# Mutating a minibinder against GlcG

The target is the GlcG protein from Pseudonocardia.

Target sequence: MCNRFASVNAQPTEKEGLMNQSSALTVDLALQLVRSTLEIAAAETTGVAVVVVDSGGRVVSGARADGVGWVNWEVATRKAVAAATLGAPTHAVRAMASEDPVLAAAVDGVEQVLVVPGGFPVRAGDATVGGIGIAGGHYTQDQQIGEKALAAAASS

Starting binder: SELEELIRKAEEFAERTENEELRKIARSLAEYLKELKDIVDEEPSSARDQQIAVILLLLAAGIEKMEELGFPDEDFAEFKSRVRRIIEELRQ

The predicted pose of the binder on its target:
Amino acid sequence: MCNRFASVNAQPTEKEGLMNQSSALTVDLALQLVRSTLEIAAAETTGVAVVVVDSGGRVVSGARADGVGWVNWEVATRKAVAAATLGAPTHAVRAMASEDPVLAAAVDGVEQVLVVPGGFPVRAGDATVGGIGIAGGHYTQDQQIGEKALAAAASS
Amino acid sequence: SELEELIRKAEEFAERTENEELRKIARSLAEYLKELKDIVDEEPSSARDQQIAVILLLLAAGIEKMEELGFPDEDFAEFKSRVRRIIEELRQ
């Protein structure tokens, strides 16, 4: 961080620590989410890819468990982007789209978006600061792993 | 207001069409325009701006879908232009 212009952006300099209370996704939180996801998936003998994106859909962190194919990284990324963009879990968006043709059209029209279960917004208060996507198990396993990873992060 | 007129127009589109898919799209557009109207005057915040961005994405997709399905109403061309102008202005 050597650019003086970058230092005047809304950096939360009043608070120190591994996790800031700012409205931005921190790399520490993004790494924590990846680690928790892999640990939970491994405990359930499920190989997954996990990707964490910021509110603009850019990857902040991610990992593929050993032996997990690259396609799962692409799927996880698109689930993360969908959740970050729409501000809702991908399973909820999928359910809503079945009754709302405008939402269905929006989802179909954005190639970077996938509303398969396993994507969740990462929030700070009411704001969506990013998204997490998990792919590698059955859709319901991916969803459950994501729910547990977010719950673990909220309790720490 | 501009949003009130657009809401009324979208509701009129829903009433005028016999195509069920176009009717559902027009109704959904009216509801998203109502949501936009309610939130645009709220105190600025990251959450508000993100909700606006989502609504604008949905409005754009909806008018594009109506156009794809061939909504033949002359009023639709003006409606589409006005909605696209609002989207452009708010995406600043």

All structures and effects on binding described here come from computation, not from experiments.

## Trial 1: L58M

L58M is predicted to favor binding. On the binder's third helix, L58 rests against target V102 and L103; methionine keeps L103 and trades V102 for A106. Its longer, flexible side chain may fit this nonpolar patch better. This variant becomes the working design.

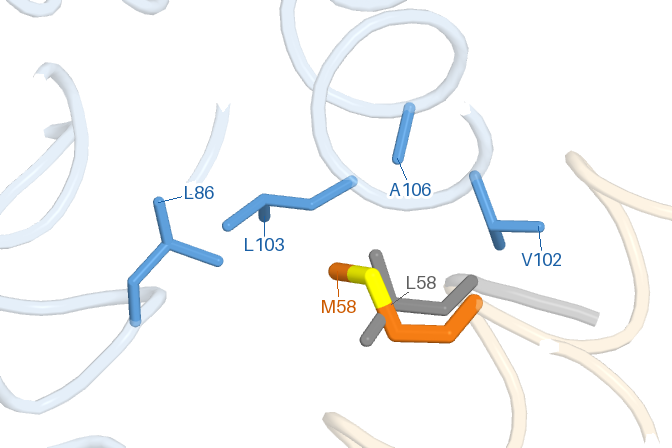
L58M near target L86, V102, L103 and A106, with the old side chain gray, the new one orange and target residues blue. Throughout, dashed lines are the polar contacts of just the one model drawn; the text goes by what most predictions agree on, which may be fewer bonds.

## Trial 2: S28E+E35D+Q50E

The binder with S28E+E35D+Q50E is predicted to fall far short of the working design. Originally, binder S28 hydrogen-bonds to target D100, E35 forms a salt bridge with target R4, and Q50 hydrogen-bonds to the backbone of target T128. The variant cannot be placed reliably. Putting a carboxylate beside D100 could cause repulsion, though any of the mutations may be responsible.

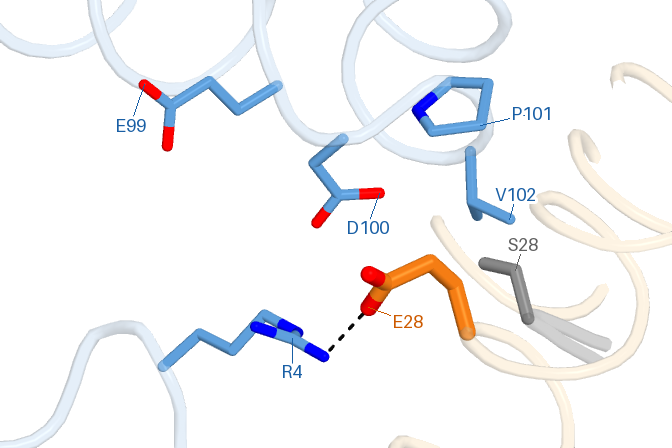
S28E near target D100, P101 and V102.

## Trial 3: L22H+S46I+M58F

With L22H+S46I+M58F, the binder is expected to hold the target more tightly. Binder S46 only grazes target A127, whereas isoleucine sits against it and S23. F58 retains target L103 and A106 and adds L86 and F5, although binder V54 loses F5. Position 22 makes no lasting target contact either way. Greater nonpolar coverage plausibly helps, but the credit cannot be divided. All three mutations carry forward.

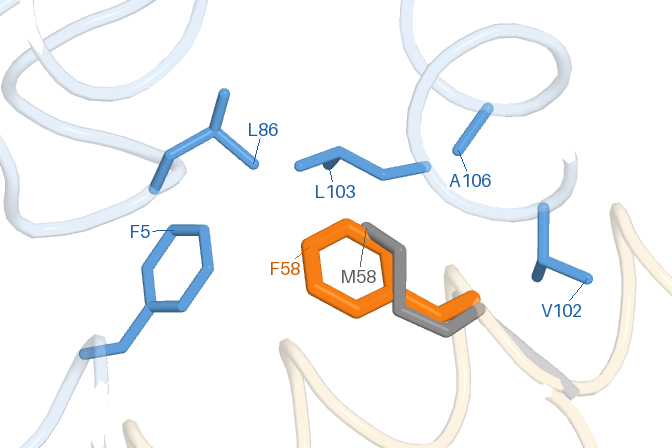
M58F among target F5, L86, L103 and A106.

## Trial 4: A47M

The computed effect of A47M on binding is strongly unfavorable. Both side chains, on the third helix, touch target D126, so the contacts do not explain the drop. Perhaps a bulky nonpolar group fits poorly beside this charged loop residue. A47 stays.

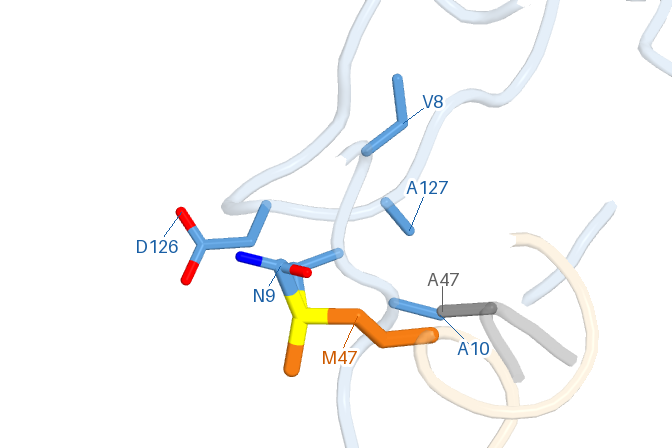
A47M near target D126 and A127.

## Trial 5: Q51R+V54N+E88A

The binder with Q51R+V54N+E88A is predicted to outbind the working design. On the third helix, position 54 exchanges nonpolar contact with target L86 for a hydrogen bond to the backbone of target T85. R51 loses glutamine's faint touch on target A6, and position 88 has no persistent target contact before or after. The asparagine amide, a natural partner for exposed backbone, is a plausible but untested source of the gain. All three join the working design.

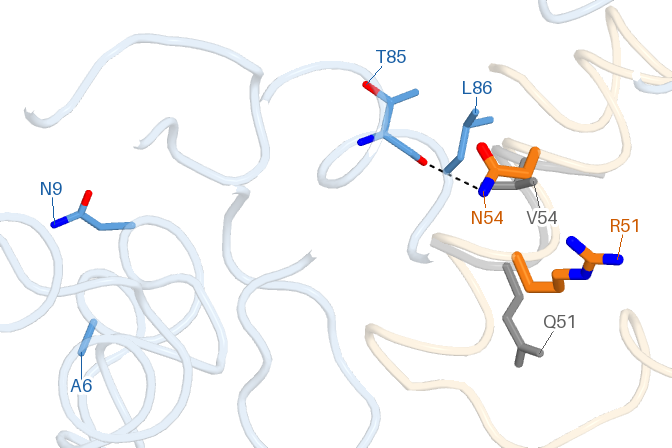
V54N and Q51R near target A6, T85 and L86.

## Trial 6: Y32K+N54G+L56I

With Y32K+N54G+L56I, modelled binding is far looser, and no dependable bound arrangement emerges. Binder Y32, on the second helix, normally hydrogen-bonds to target D100 and lies against V102. Lysine could complement the acid but lacks the ring. Glycine removes the side chain that bonds to target T85 and may destabilize its helix, while L56 had no regular target contact. The mutations are dropped.

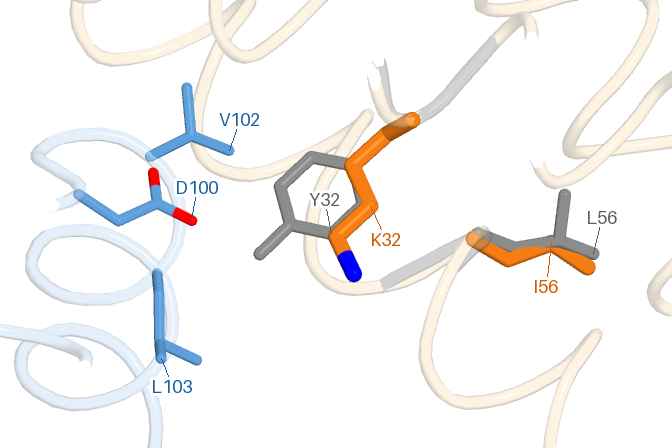
Y32K and L56I, overlaid on the earlier pose, with target D100, V102 and L103.

## Trial 7: S28R+L29W+Y32K

S28R+L29W+Y32K is predicted to be very unfavorable for binding, leaving the binder's placement uncertain. The original residues all touch target V102, and S28 and Y32 also hydrogen-bond to target D100. Adding positive charge near an aspartate looks attractive, but these replacements probably disrupt a closely fitted surface. The working design stands.

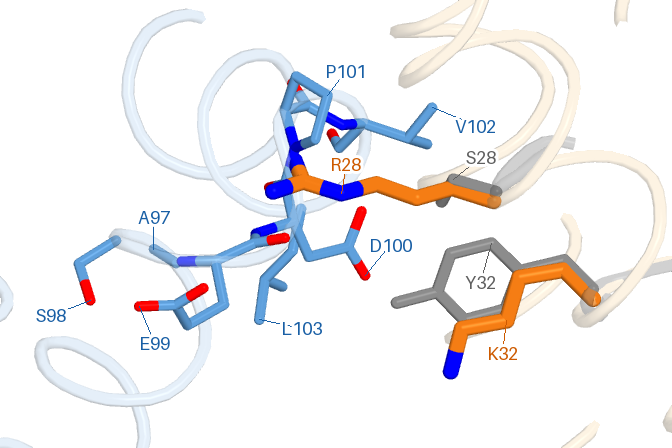
Y32K and S28R, overlaid on the earlier pose, near target D100, P101 and V102.

## Trial 8: A61N

The binder with A61N is expected to underperform the working design by a wide margin. Like the alanine on the third helix, asparagine meets target A105 and A106, but the binder shifts position. A close approach to these small nonpolar residues probably leaves little room for a larger, polar amide. A61 is retained.

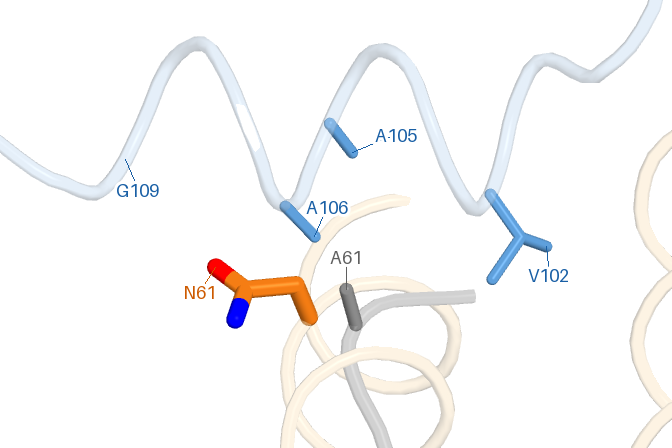
A61N facing target A105 and A106.

## Trial 9: L57F+F58I+D75K

With L57F+F58I+D75K, the binder is predicted to grip more loosely. F57 keeps leucine's contact with target V110 and adds L86 and A106. I58 gives up those same residues, touching target V102 and L103 instead. Position 75 remains without a stable target contact. A ring at 57 may not substitute for one at 58, though the effects are not separated. None is kept.

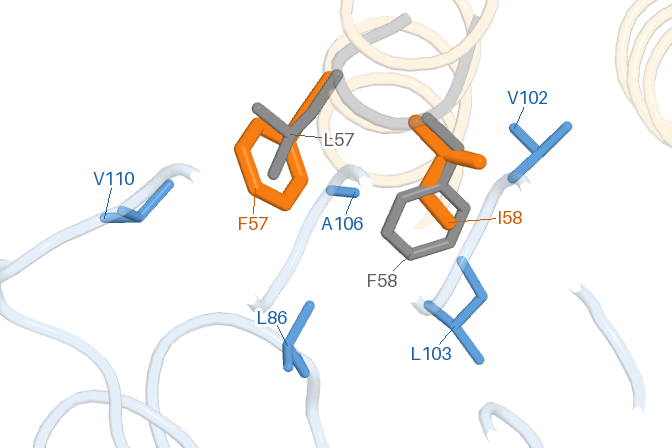
F58I and L57F near target L86, L103, A106 and V110.

## Trial 10: S28A+Y32H+F58Y

For S28A+Y32H+F58Y, the modelled effect on binding is heavily unfavorable. A28 still touches target V102 but loses serine's hydrogen bond to D100. H32 keeps its own bond to D100 while lying less closely against it. Y58 preserves phenylalanine's partners but brings a hydroxyl to a nonpolar patch, and binder K65 loses target A105. Any of these changes could contribute, and the set is discarded.

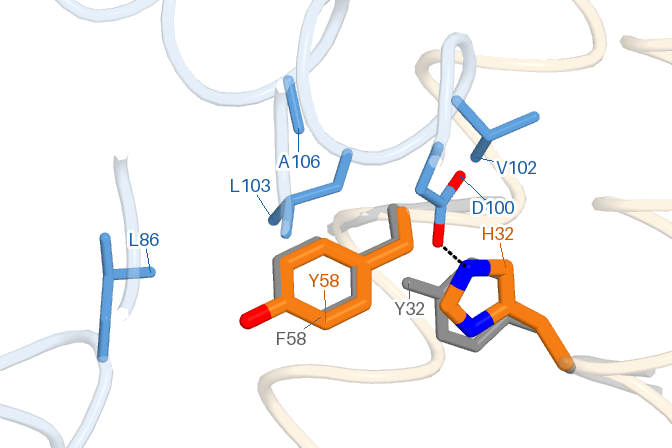
F58Y and Y32H near target L86, D100, V102 and L103.

## Trial 11: P72K

The binder with P72K is predicted to roughly match the working design. Neither proline nor lysine in this binder loop engages the target consistently, which fits the neutral result. P72 stays.

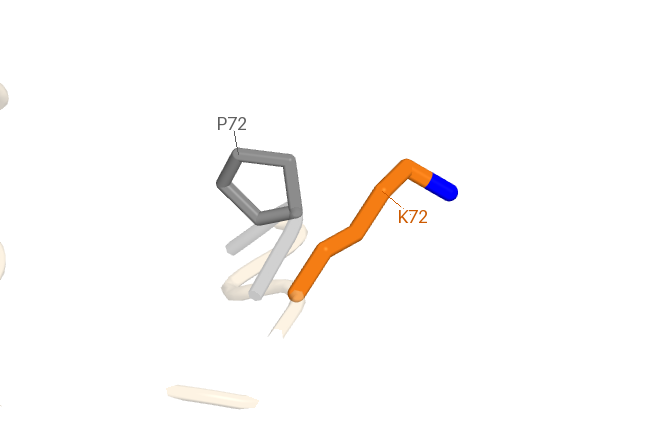
P72K, with no target residue close enough to draw.

## Trial 12: Y32W

With Y32W, computed binding is much weaker, and the binder finds no reliable placement. This lone mutation shows that aromatic character is not enough. Tryptophan is bulkier and lacks the hydroxyl, so it probably cannot reproduce tyrosine's combination of bonding to target D100 and covering V102. Y32 remains.

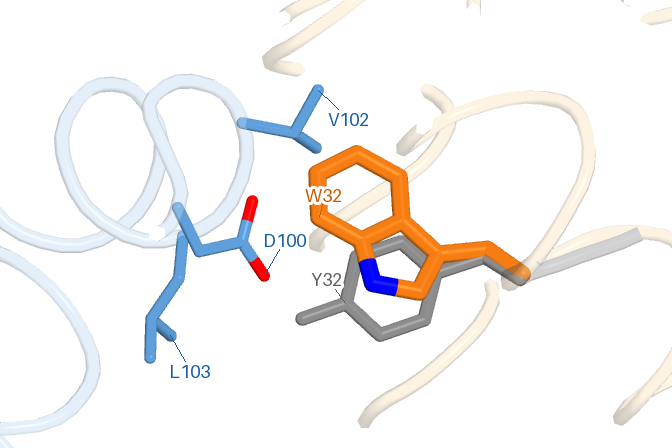
Y32W, overlaid on the earlier pose, beside target D100, V102 and L103.

## Trial 13: R16N+K24E+Y32V

R16N+K24E+Y32V is expected to be highly unfavorable for binding, and the bound geometry is uncertain. Binder K24 originally leans on target P101; glutamate brings negative charge near target E99 and D100. Valine cannot supply Y32's hydrogen bond, while R16 had no sustained target contact. The changes at 24 and 32 are the likelier causes, and nothing carries forward.

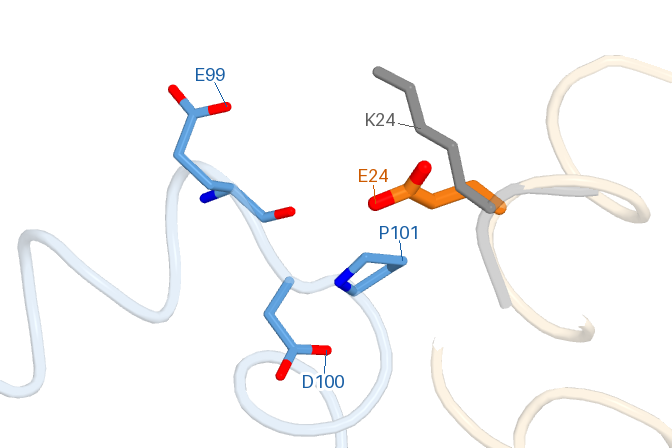
K24E, overlaid on the earlier pose, near target E99, D100 and P101.

## Trial 14: K24F

The binder with K24F is predicted to trail the working design badly. Phenylalanine keeps lysine's contact with target P101, and binder S28 now touches P101 too, so the contacts leave the decline unexplained. Lysine's positive charge may matter beside this acidic stretch of the target. K24 stays.

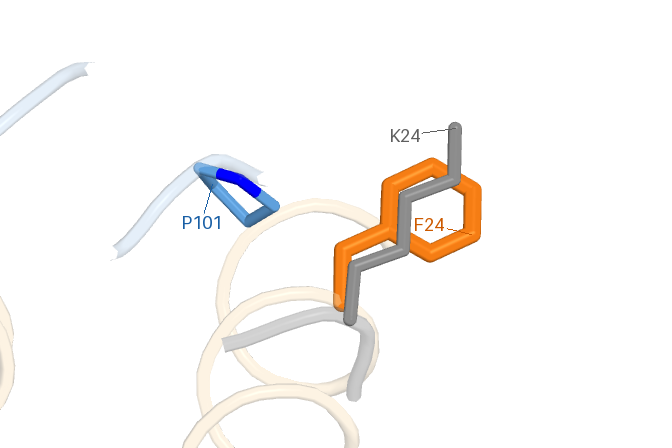
K24F against target P101.

## Trial 15: K24I+S28D+L57I

With K24I+S28D+L57I, predicted binding is far looser, with no trustworthy pose. Binder K24 had touched target P101, S28 had bonded to D100, and L57 had met V110. Removing a positive charge and adding a negative one near D100 may both hurt, and isoleucine's branching could alter the fit at V110. The set is dropped.

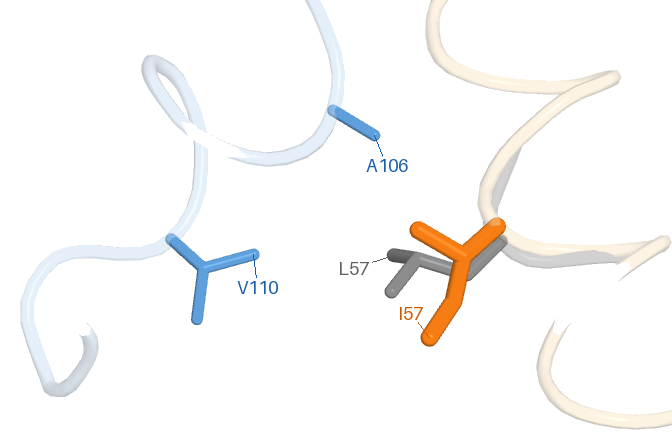
L57I, overlaid on the earlier pose, near target A106 and V110.

## Trial 16: I25M+L29F+Y32H

The computed effect of I25M+L29F+Y32H on binding is unfavorable. These second-helix positions keep their target partners: M25 touches P101 and V102, F29 touches V102, and H32 meets V102 and hydrogen-bonds to D100. Binder S28 gains contact with P101 and a hydrogen bond to the V102 backbone, while K24 loses P101. The contacts offer no clear explanation, and the working design is unchanged.

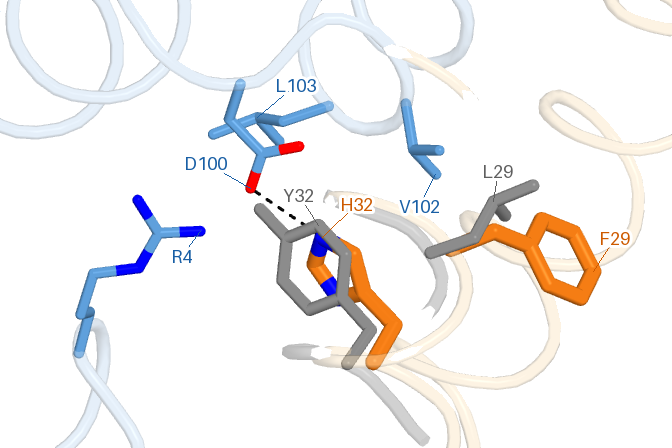
Y32H and L29F near target D100, V102 and L103.

## The final design

The best design comes from trial 5 and carries L22H+S46I+Q51R+V54N+L58F+E88A. It is predicted to bind far better than the starting binder, with a confidently modelled interface.

Final sequence: SELEELIRKAEEFAERTENEEHRKIARSLAEYLKELKDIVDEEPSIARDQRIANILLFLAAGIEKMEELGFPDEDFAEFKSRVRRIIAELRQ

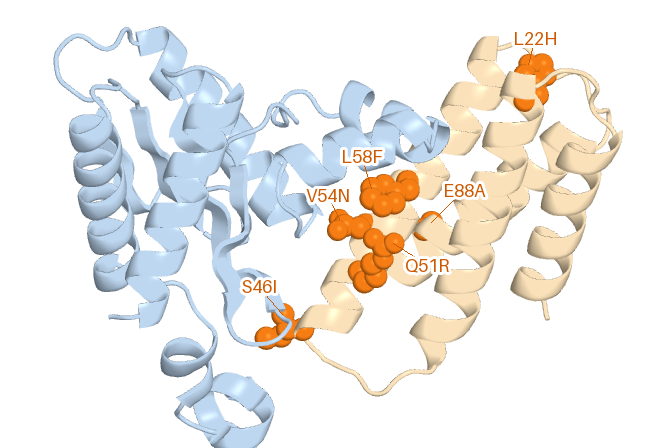
The final complex, with the target pale blue, the binder pale orange and side chains that differ from the start as orange spheres.

## What this target wants

On the binder's second helix, the predictions favor S28 and Y32 as hydrogen-bond partners for target D100, with I25 and L29 covering V102 and K24 beside P101. Every variant replacing K24, S28 or Y32 fares worse, although only K24F and Y32W are tested alone.

On the third helix, they favor a large nonpolar side chain at 58, with phenylalanine spanning target L86, L103 and A106, and L57 alongside at V110. Small alanines suit position 47, against target D126, and position 61, against A105 and A106; K65 also meets A105. Q50 and N54 offer amides to the backbone of target T128 and T85, and I46 covers A127. The support for I46, N54 and F58 comes from combined mutations.

The predictions argue against extra bulk at 47 or 61, acidic residues near target D100, and swapping Y32 for another ring. Keeping the same contact partners does not guarantee that a mutation preserves predicted binding.